# Editing a minibinder against a DUF779 protein

The target was a DUF779 domain-containing protein from unclassified Caudoviricetes.

Target sequence, possibly one domain of the protein: MTSNVTIEDRYRSALTEVRMNSDVLVFDNYPSCCGSCAGSEIEHENPDADYVYFINTQGRGLMFKDGEPYHFEDPEDMEPERPATNVYFSHSTLKAAGILRDAFVKFGLTVEWNGSDVKCVTLKF

Starting binder: QLDFNNPEDRFRLYFYPFVDAIIDQVIKKNDGDGRQSRETIQIVQPIVRIMREIFPILLELLRRR

Predicted structure:
């Protein structure tokens, strides 16, 4: 199998799949100090929308260098601090979570989700 | 499920990351911190709709070669 396709390409393709083929809004690397704050802000700005998100603070942000995923510590000075392991996507509804999970699977990424609205869709690298 | 032997799926792996990169740049330009304000979403969503409409056209052009 020839693999010129990077993890970055798969990730970006999955997000595009969600945006183009569903009504789910995507807020990756959302600049908030905590997940609850981010969720409240997104909900307030987008009443009645389905969405998925993760924050870019607390070492949870995701960036790429040469197609490989890294976490960073400071959103204002994004350096590839360490290889990324997990990205925890929060979701507004089970439908949004399922759409995101299916997009990650479609593009060959490893994802864990137990089908519960209290657990994140976990993208694993 | 993607199939690297399928020309359509290979094109998705080229086109879809390009779409995401454009959206990232639009967000960064309109919301420097990346928050995606309501105003920025109003700019992003039409771009997504255009990209969705363009994709089958580009795919047809690829098939004609």
């Amino acid at each position: 199998m020839t693999s010129n396709v990077t993890i970055e390409d798969r990730y970006r393709s999955a997000l595009t799949e969600v945006r183009m083929n569903s009504d789910v809004l995507v807020f990756d690397n959302y600049p908030s100090c905590c997940g609850s704050c981010a969720g409240s802000e997104i909900e307030h700005e987008n009443p009645d929308a389905d969405y998925v998100y993760f924050i870019n603070t607390q070492g949870r942000g995701l960036m790429f260098k040469d197609g490989e995923p890294y976490h960073f510590e400071d959103p204002e000075d994004m350096e590839p601090e360490r290889p990324a392991t997990n990205v925890y996507f929060s979701h507004s509804t089970l439908k949004a979570a399922g759409i995101l999970r299916d997009a990650f699977v479609k593009f060959g990424l490893t994802v864990e989700w137990n089908g519960s609205d209290v657990k994140c869709v976990t993208l694993k690298f | 499920q993607l199939d690297f032997n399928n020309p359509e799926d290979r094109f998705r792996l080229y086109f879809y990351p390009f779409v995401d990169a454009i959206i990232d740049q639009v967000i960064k330009k309109n919301d420097g911190d990346g928050r995606q304000s309501r105003e920025t979403i109003q700019i992003v969503q039409p771009i997504v709709r255009i990209m969705r409409e363009i994709f089958p056209i580009l795919l047809e052009l690829l098939r004609r070669r």

All structures and binding outcomes described here came from prediction, and none was measured.

## Helix 1 and the connecting loop

The first candidate, D20→S, was predicted to be neutral, so the starting design stayed. In the binder's first helix, D20 had formed salt bridges with target R12 and R19. Serine gave up both but hydrogen-bonded to target R12, suggesting that a negative charge was dispensable here.

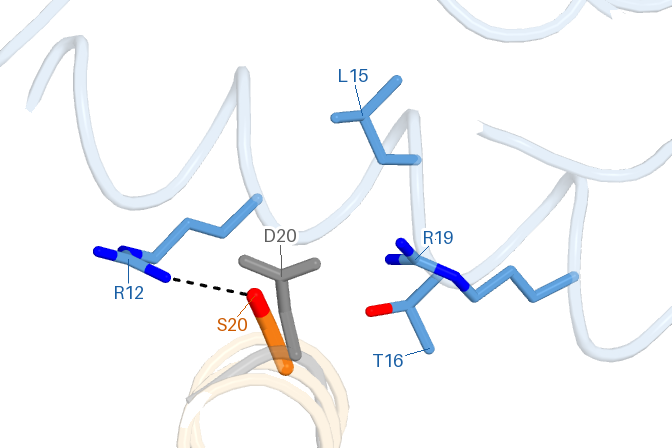
D20→S beside target R12, L15, T16 and R19, with the old side chain gray, the new one orange and target residues blue. Dashes in these pictures mark polar contacts in a single prediction; only those that persist from model to model count as bonds in the text.

D33→P gave a poorer predicted binder and was dropped. In the loop between the binder's helices, D33 had rested against target P31, whereas proline only grazed target N29. Binder L13 also lost contact with target V5 and F107, so stiffening the loop may have disturbed distant packing.

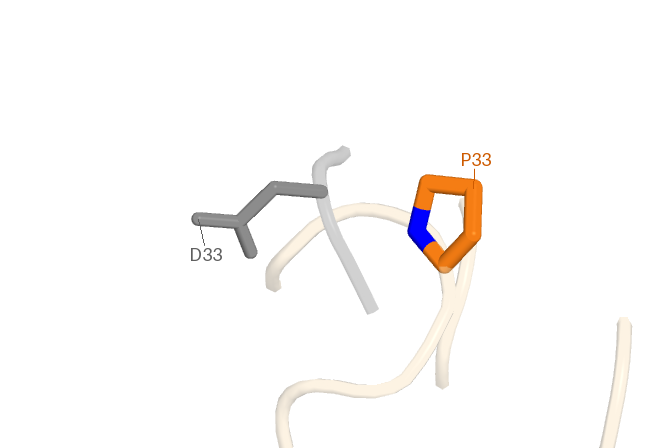
D33→P, with the old binder laid onto the new pose and no target residue near enough to draw.

R35→L, in the same loop, was predicted to be strongly damaging. Arginine had lain against target Y30 and P31, but leucine found no steady partner and the binder shifted. New salt bridges formed elsewhere, while binder D33 lost target P31 and binder L13 lost target V5 and F107. The long arginine, which was retained, may have helped set the binder's orientation.

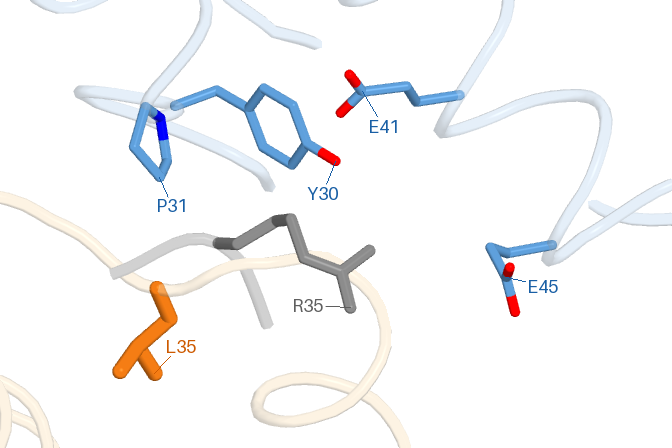
R35→L with target Y30, P31, E41 and E45.

## The binder's helices against the target helix

A21→R + V48→I was predicted to be advantageous and became the best design so far. In helix 1, A21 had hardly reached target R12. Arginine lay against that residue despite their like charges and formed salt bridges with target E8 and D9. In helix 2, isoleucine kept valine's contacts with target R19 and M20. The salt bridges offered a plausible explanation, but neither edit was tested alone.

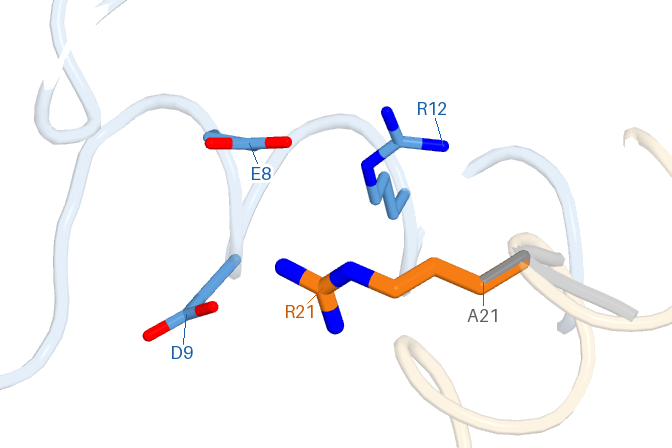
A21→R with target E8, D9 and R12.

Y16→W was predicted to be deleterious and was not kept. From helix 1, tyrosine had touched target S13, T16, E17, M20 and F107 and hydrogen-bonded to target N21. Tryptophan preserved the packing but bonded to target E17 instead, and binder V19 lost contact with target M20. The site may have suited tyrosine's size and hydroxyl better than a bulkier ring.

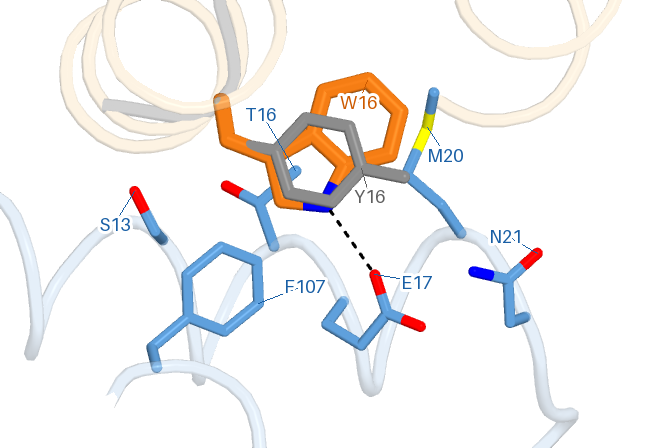
Y16→W among target S13, T16, E17, M20, N21 and F107.

P17→A produced a better predicted binder and was carried forward. Proline had sat within helix 1 against target D9 and R12. Alanine exchanged those contacts for a backbone hydrogen bond to target S13, while binder Q1, F4 and L13 gained contacts with target G108, F107 and D9, respectively. Proline lacks an amide hydrogen and distorts helices, so its removal may have let this region settle against the target.

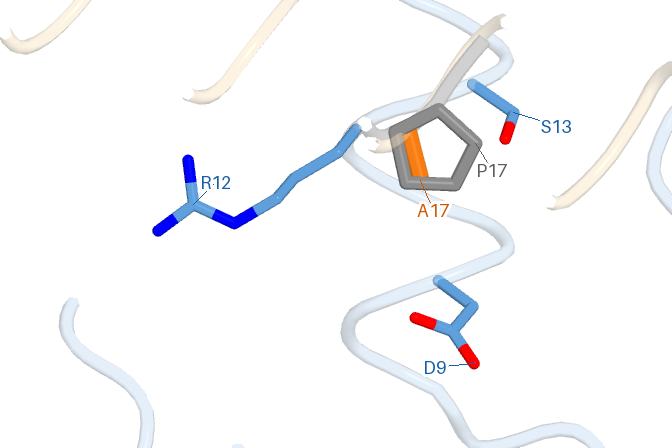
P17→A beside target D9, R12 and S13.

The next candidate, A17→G, was predicted to be tolerated, and alanine stayed. Glycine kept the backbone bond to target S13, although binder L13 lost target R10 and binder Y14 lost target D9. Alanine's methyl group therefore seemed less important than the absence of proline.

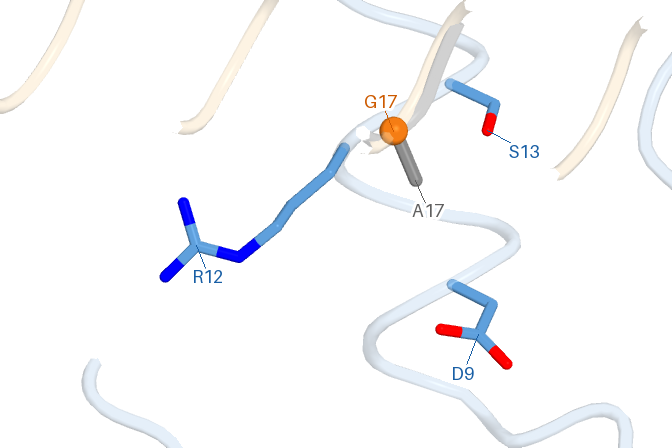
A17→G beside target D9, R12 and S13.

## Around target R12 and F107

F4→R + D20→F was predicted to be damaging, and both edits were discarded. In the binder's N-terminal loop, F4 had nestled against target V5, R10 and F107. Arginine lost that packing and placed a positive charge near target R10. Phenylalanine at position 20 touched target R12 and L15, but the salt bridges from binder positions 20 and 24 to target R12 disappeared. Either edit could have been responsible.

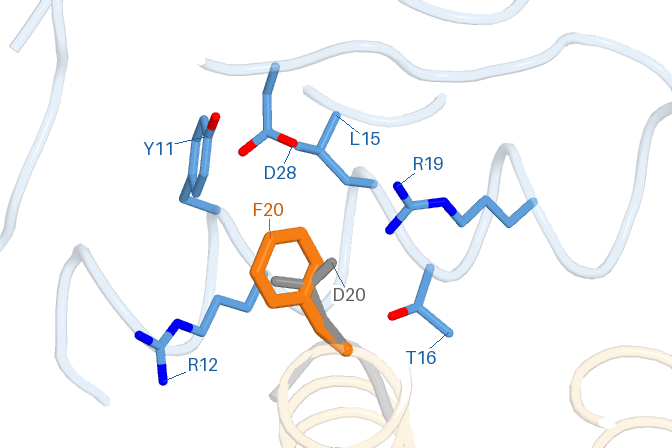
D20→F with target Y11, R12, L15, T16, R19 and D28.

D20→E was neutral in the prediction and was not adopted. The longer acid formed its salt bridge with target R19 instead of R12 and reached target L15, but it also approached the negatively charged target D28. These gains and costs may have cancelled.

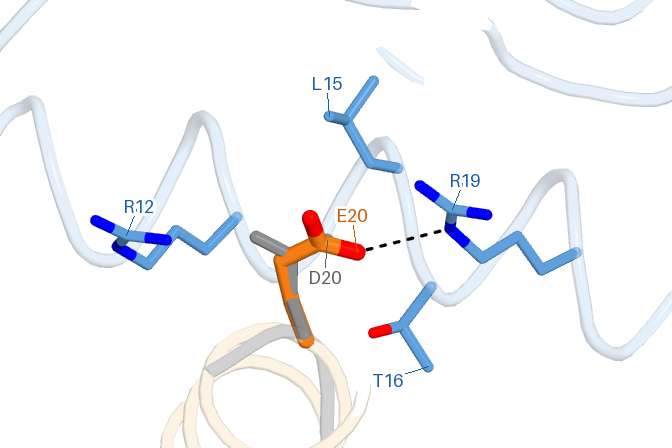
D20→E with target R12, L15, T16 and R19.

One helical turn along, D24→H was predicted to be tolerated, leaving the best design so far unchanged. A salt bridge with target R12 gave way to a hydrogen bond with target D28. One polar contact apparently served about as well as the other.

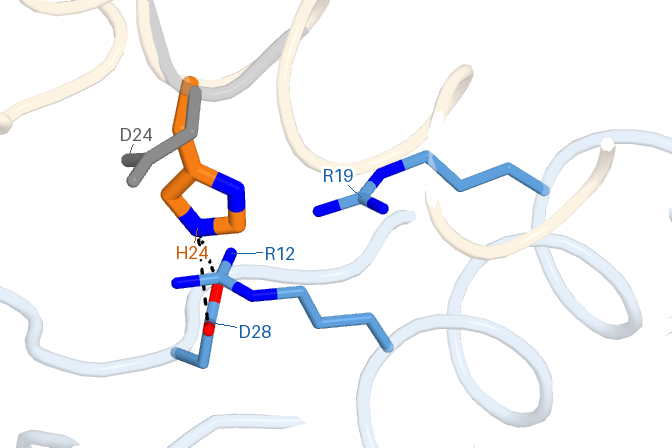
D24→H near target R12, R19 and D28.

R12→K + A17→V, both in helix 1, was predicted to be neutral and was not carried forward. Lysine remained near the like-charged target K106 and lost arginine's contact with target F107. Valine lost the backbone bond to target S13 and touched target D9 and R12, as proline had. This hinted that proline's drawback lay in its backbone geometry more than in those particular contacts.

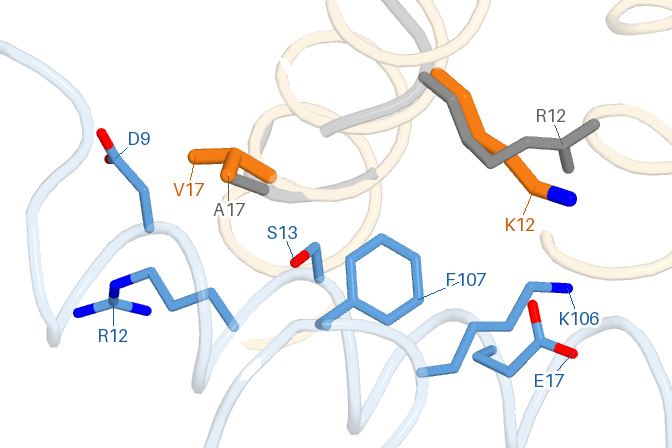
R12→K + A17→V with target D9, R12, S13, E17, K106 and F107.

L13→H + R21→E made a much poorer predicted binder and was rejected. In helix 1, L13 had fitted against target V5, D9, R10 and F107, of which the more polar histidine retained only D9. Glutamate at position 21 lost the salt bridges to target E8 and D9, acids that would be expected to repel it, and found no steady contact. Binder F4 also came away from target R10 and F107. Packing and charge pairing were lost together, so their costs could not be separated.

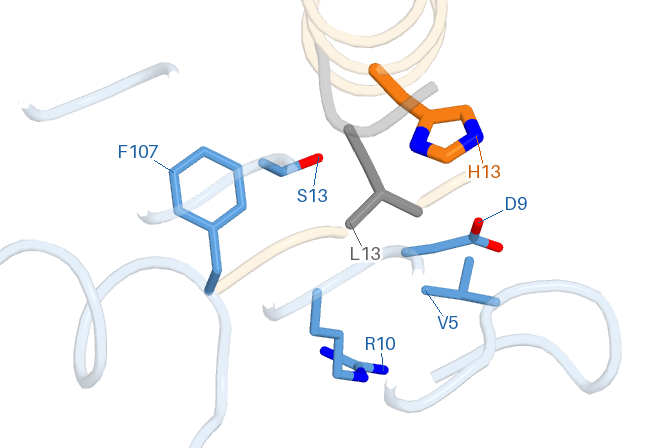
L13→H among target V5, D9, R10, S13 and F107.

R12→M + D20→H was predicted to be tolerated, without displacing the best design so far. Methionine kept the contact with target F107 and removed the positive charge near target K106. Histidine replaced the salt bridge to target R12 with hydrogen bonds to target R12 and D28, and also touched target L15. Position 20 again appeared to accept varied polar side chains.

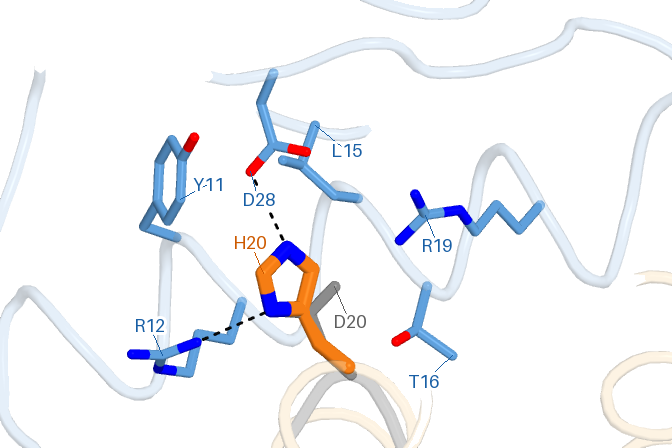
D20→H with target Y11, R12, L15, T16, R19 and D28.

## Helix 1 and its flanking loops

I23→E was predicted to be strongly deleterious, so isoleucine stayed. From helix 1 it had leaned on target R19, and glutamate kept that contact while adding a salt bridge to the same residue. The contacts alone did not explain the outcome. One possibility was that stripping water from the new charge cost more than the salt bridge returned.

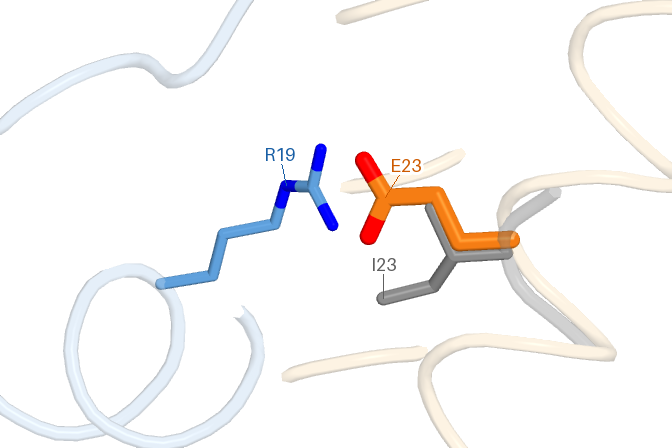
I23→E beside target R19.

F4→H + Y16→L yielded a poorer predicted binder and was set aside. Histidine only brushed target T2 and R10, where phenylalanine had engaged target V5, R10 and F107. Leucine retained much of tyrosine's packing but lost target E17 and the hydrogen bond to target N21. Both edits thinned the interface, and neither could be blamed alone.

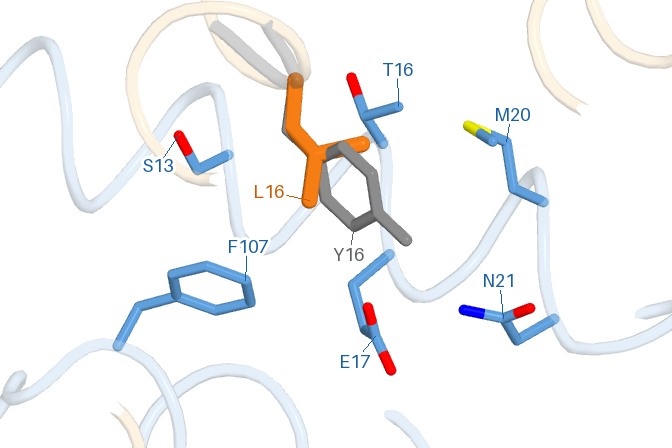
Y16→L among target S13, T16, E17, M20, N21 and F107.

D20→P + G34→A was predicted to be damaging and was not kept. Proline still touched target R12 but lost the salt bridge and the backbone bond to target T16. In the connecting loop, G34 had skimmed target P31, while alanine had no steady partner. Binder S37 gained contacts as binder D33 lost target P31 and binder R35 lost target Y30. Helix distortion, loop rearrangement or both may have contributed.

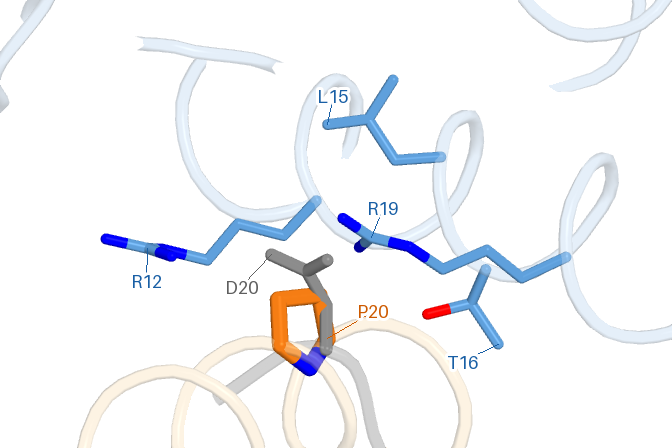
D20→P with target R12, L15, T16 and R19.

## The whole interface

The best design overall carried P17→A + A21→R + V48→I. It was a far better predicted binder than the start, with a confidently modelled interface.

Final binder: QLDFNNPEDRFRLYFYAFVDRIIDQVIKKNDGDGRQSRETIQIVQPIIRIMREIFPILLELLRRR

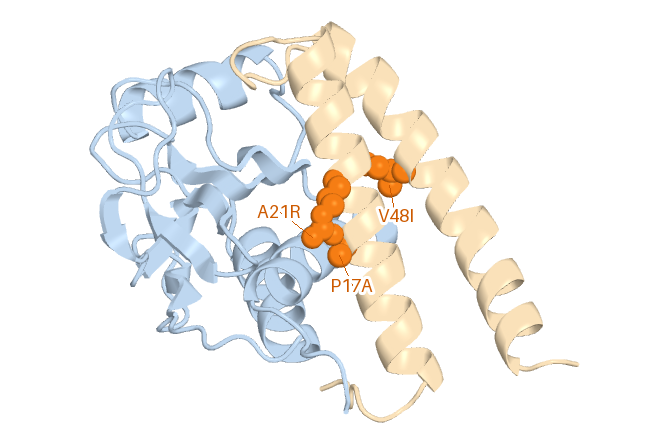
The final complex, with the target pale blue, the binder pale orange and side chains that differ from the start as orange spheres.

The predictions favored a binder with hydrophobic F4 and L13 against target V5 and F107, tyrosine at position 16 along the target helix, and nonpolar I23 against target R19. They also favored arginine at position 35 beside target Y30 and P31, and a positive residue at position 21 facing target E8 and D9, together with isoleucine at position 48 against target R19 and M20. The evidence for binder positions 4, 13, 21 and 48 came only from paired edits.

Binder position 17 was best without proline, while positions 12, 20 and 24 tolerated alternatives, including polar replacements for the acids at 20 and 24. The predictions argued against proline at binder position 33, leucine at 35, tryptophan at 16 and an acid at 23, even one that made a new salt bridge.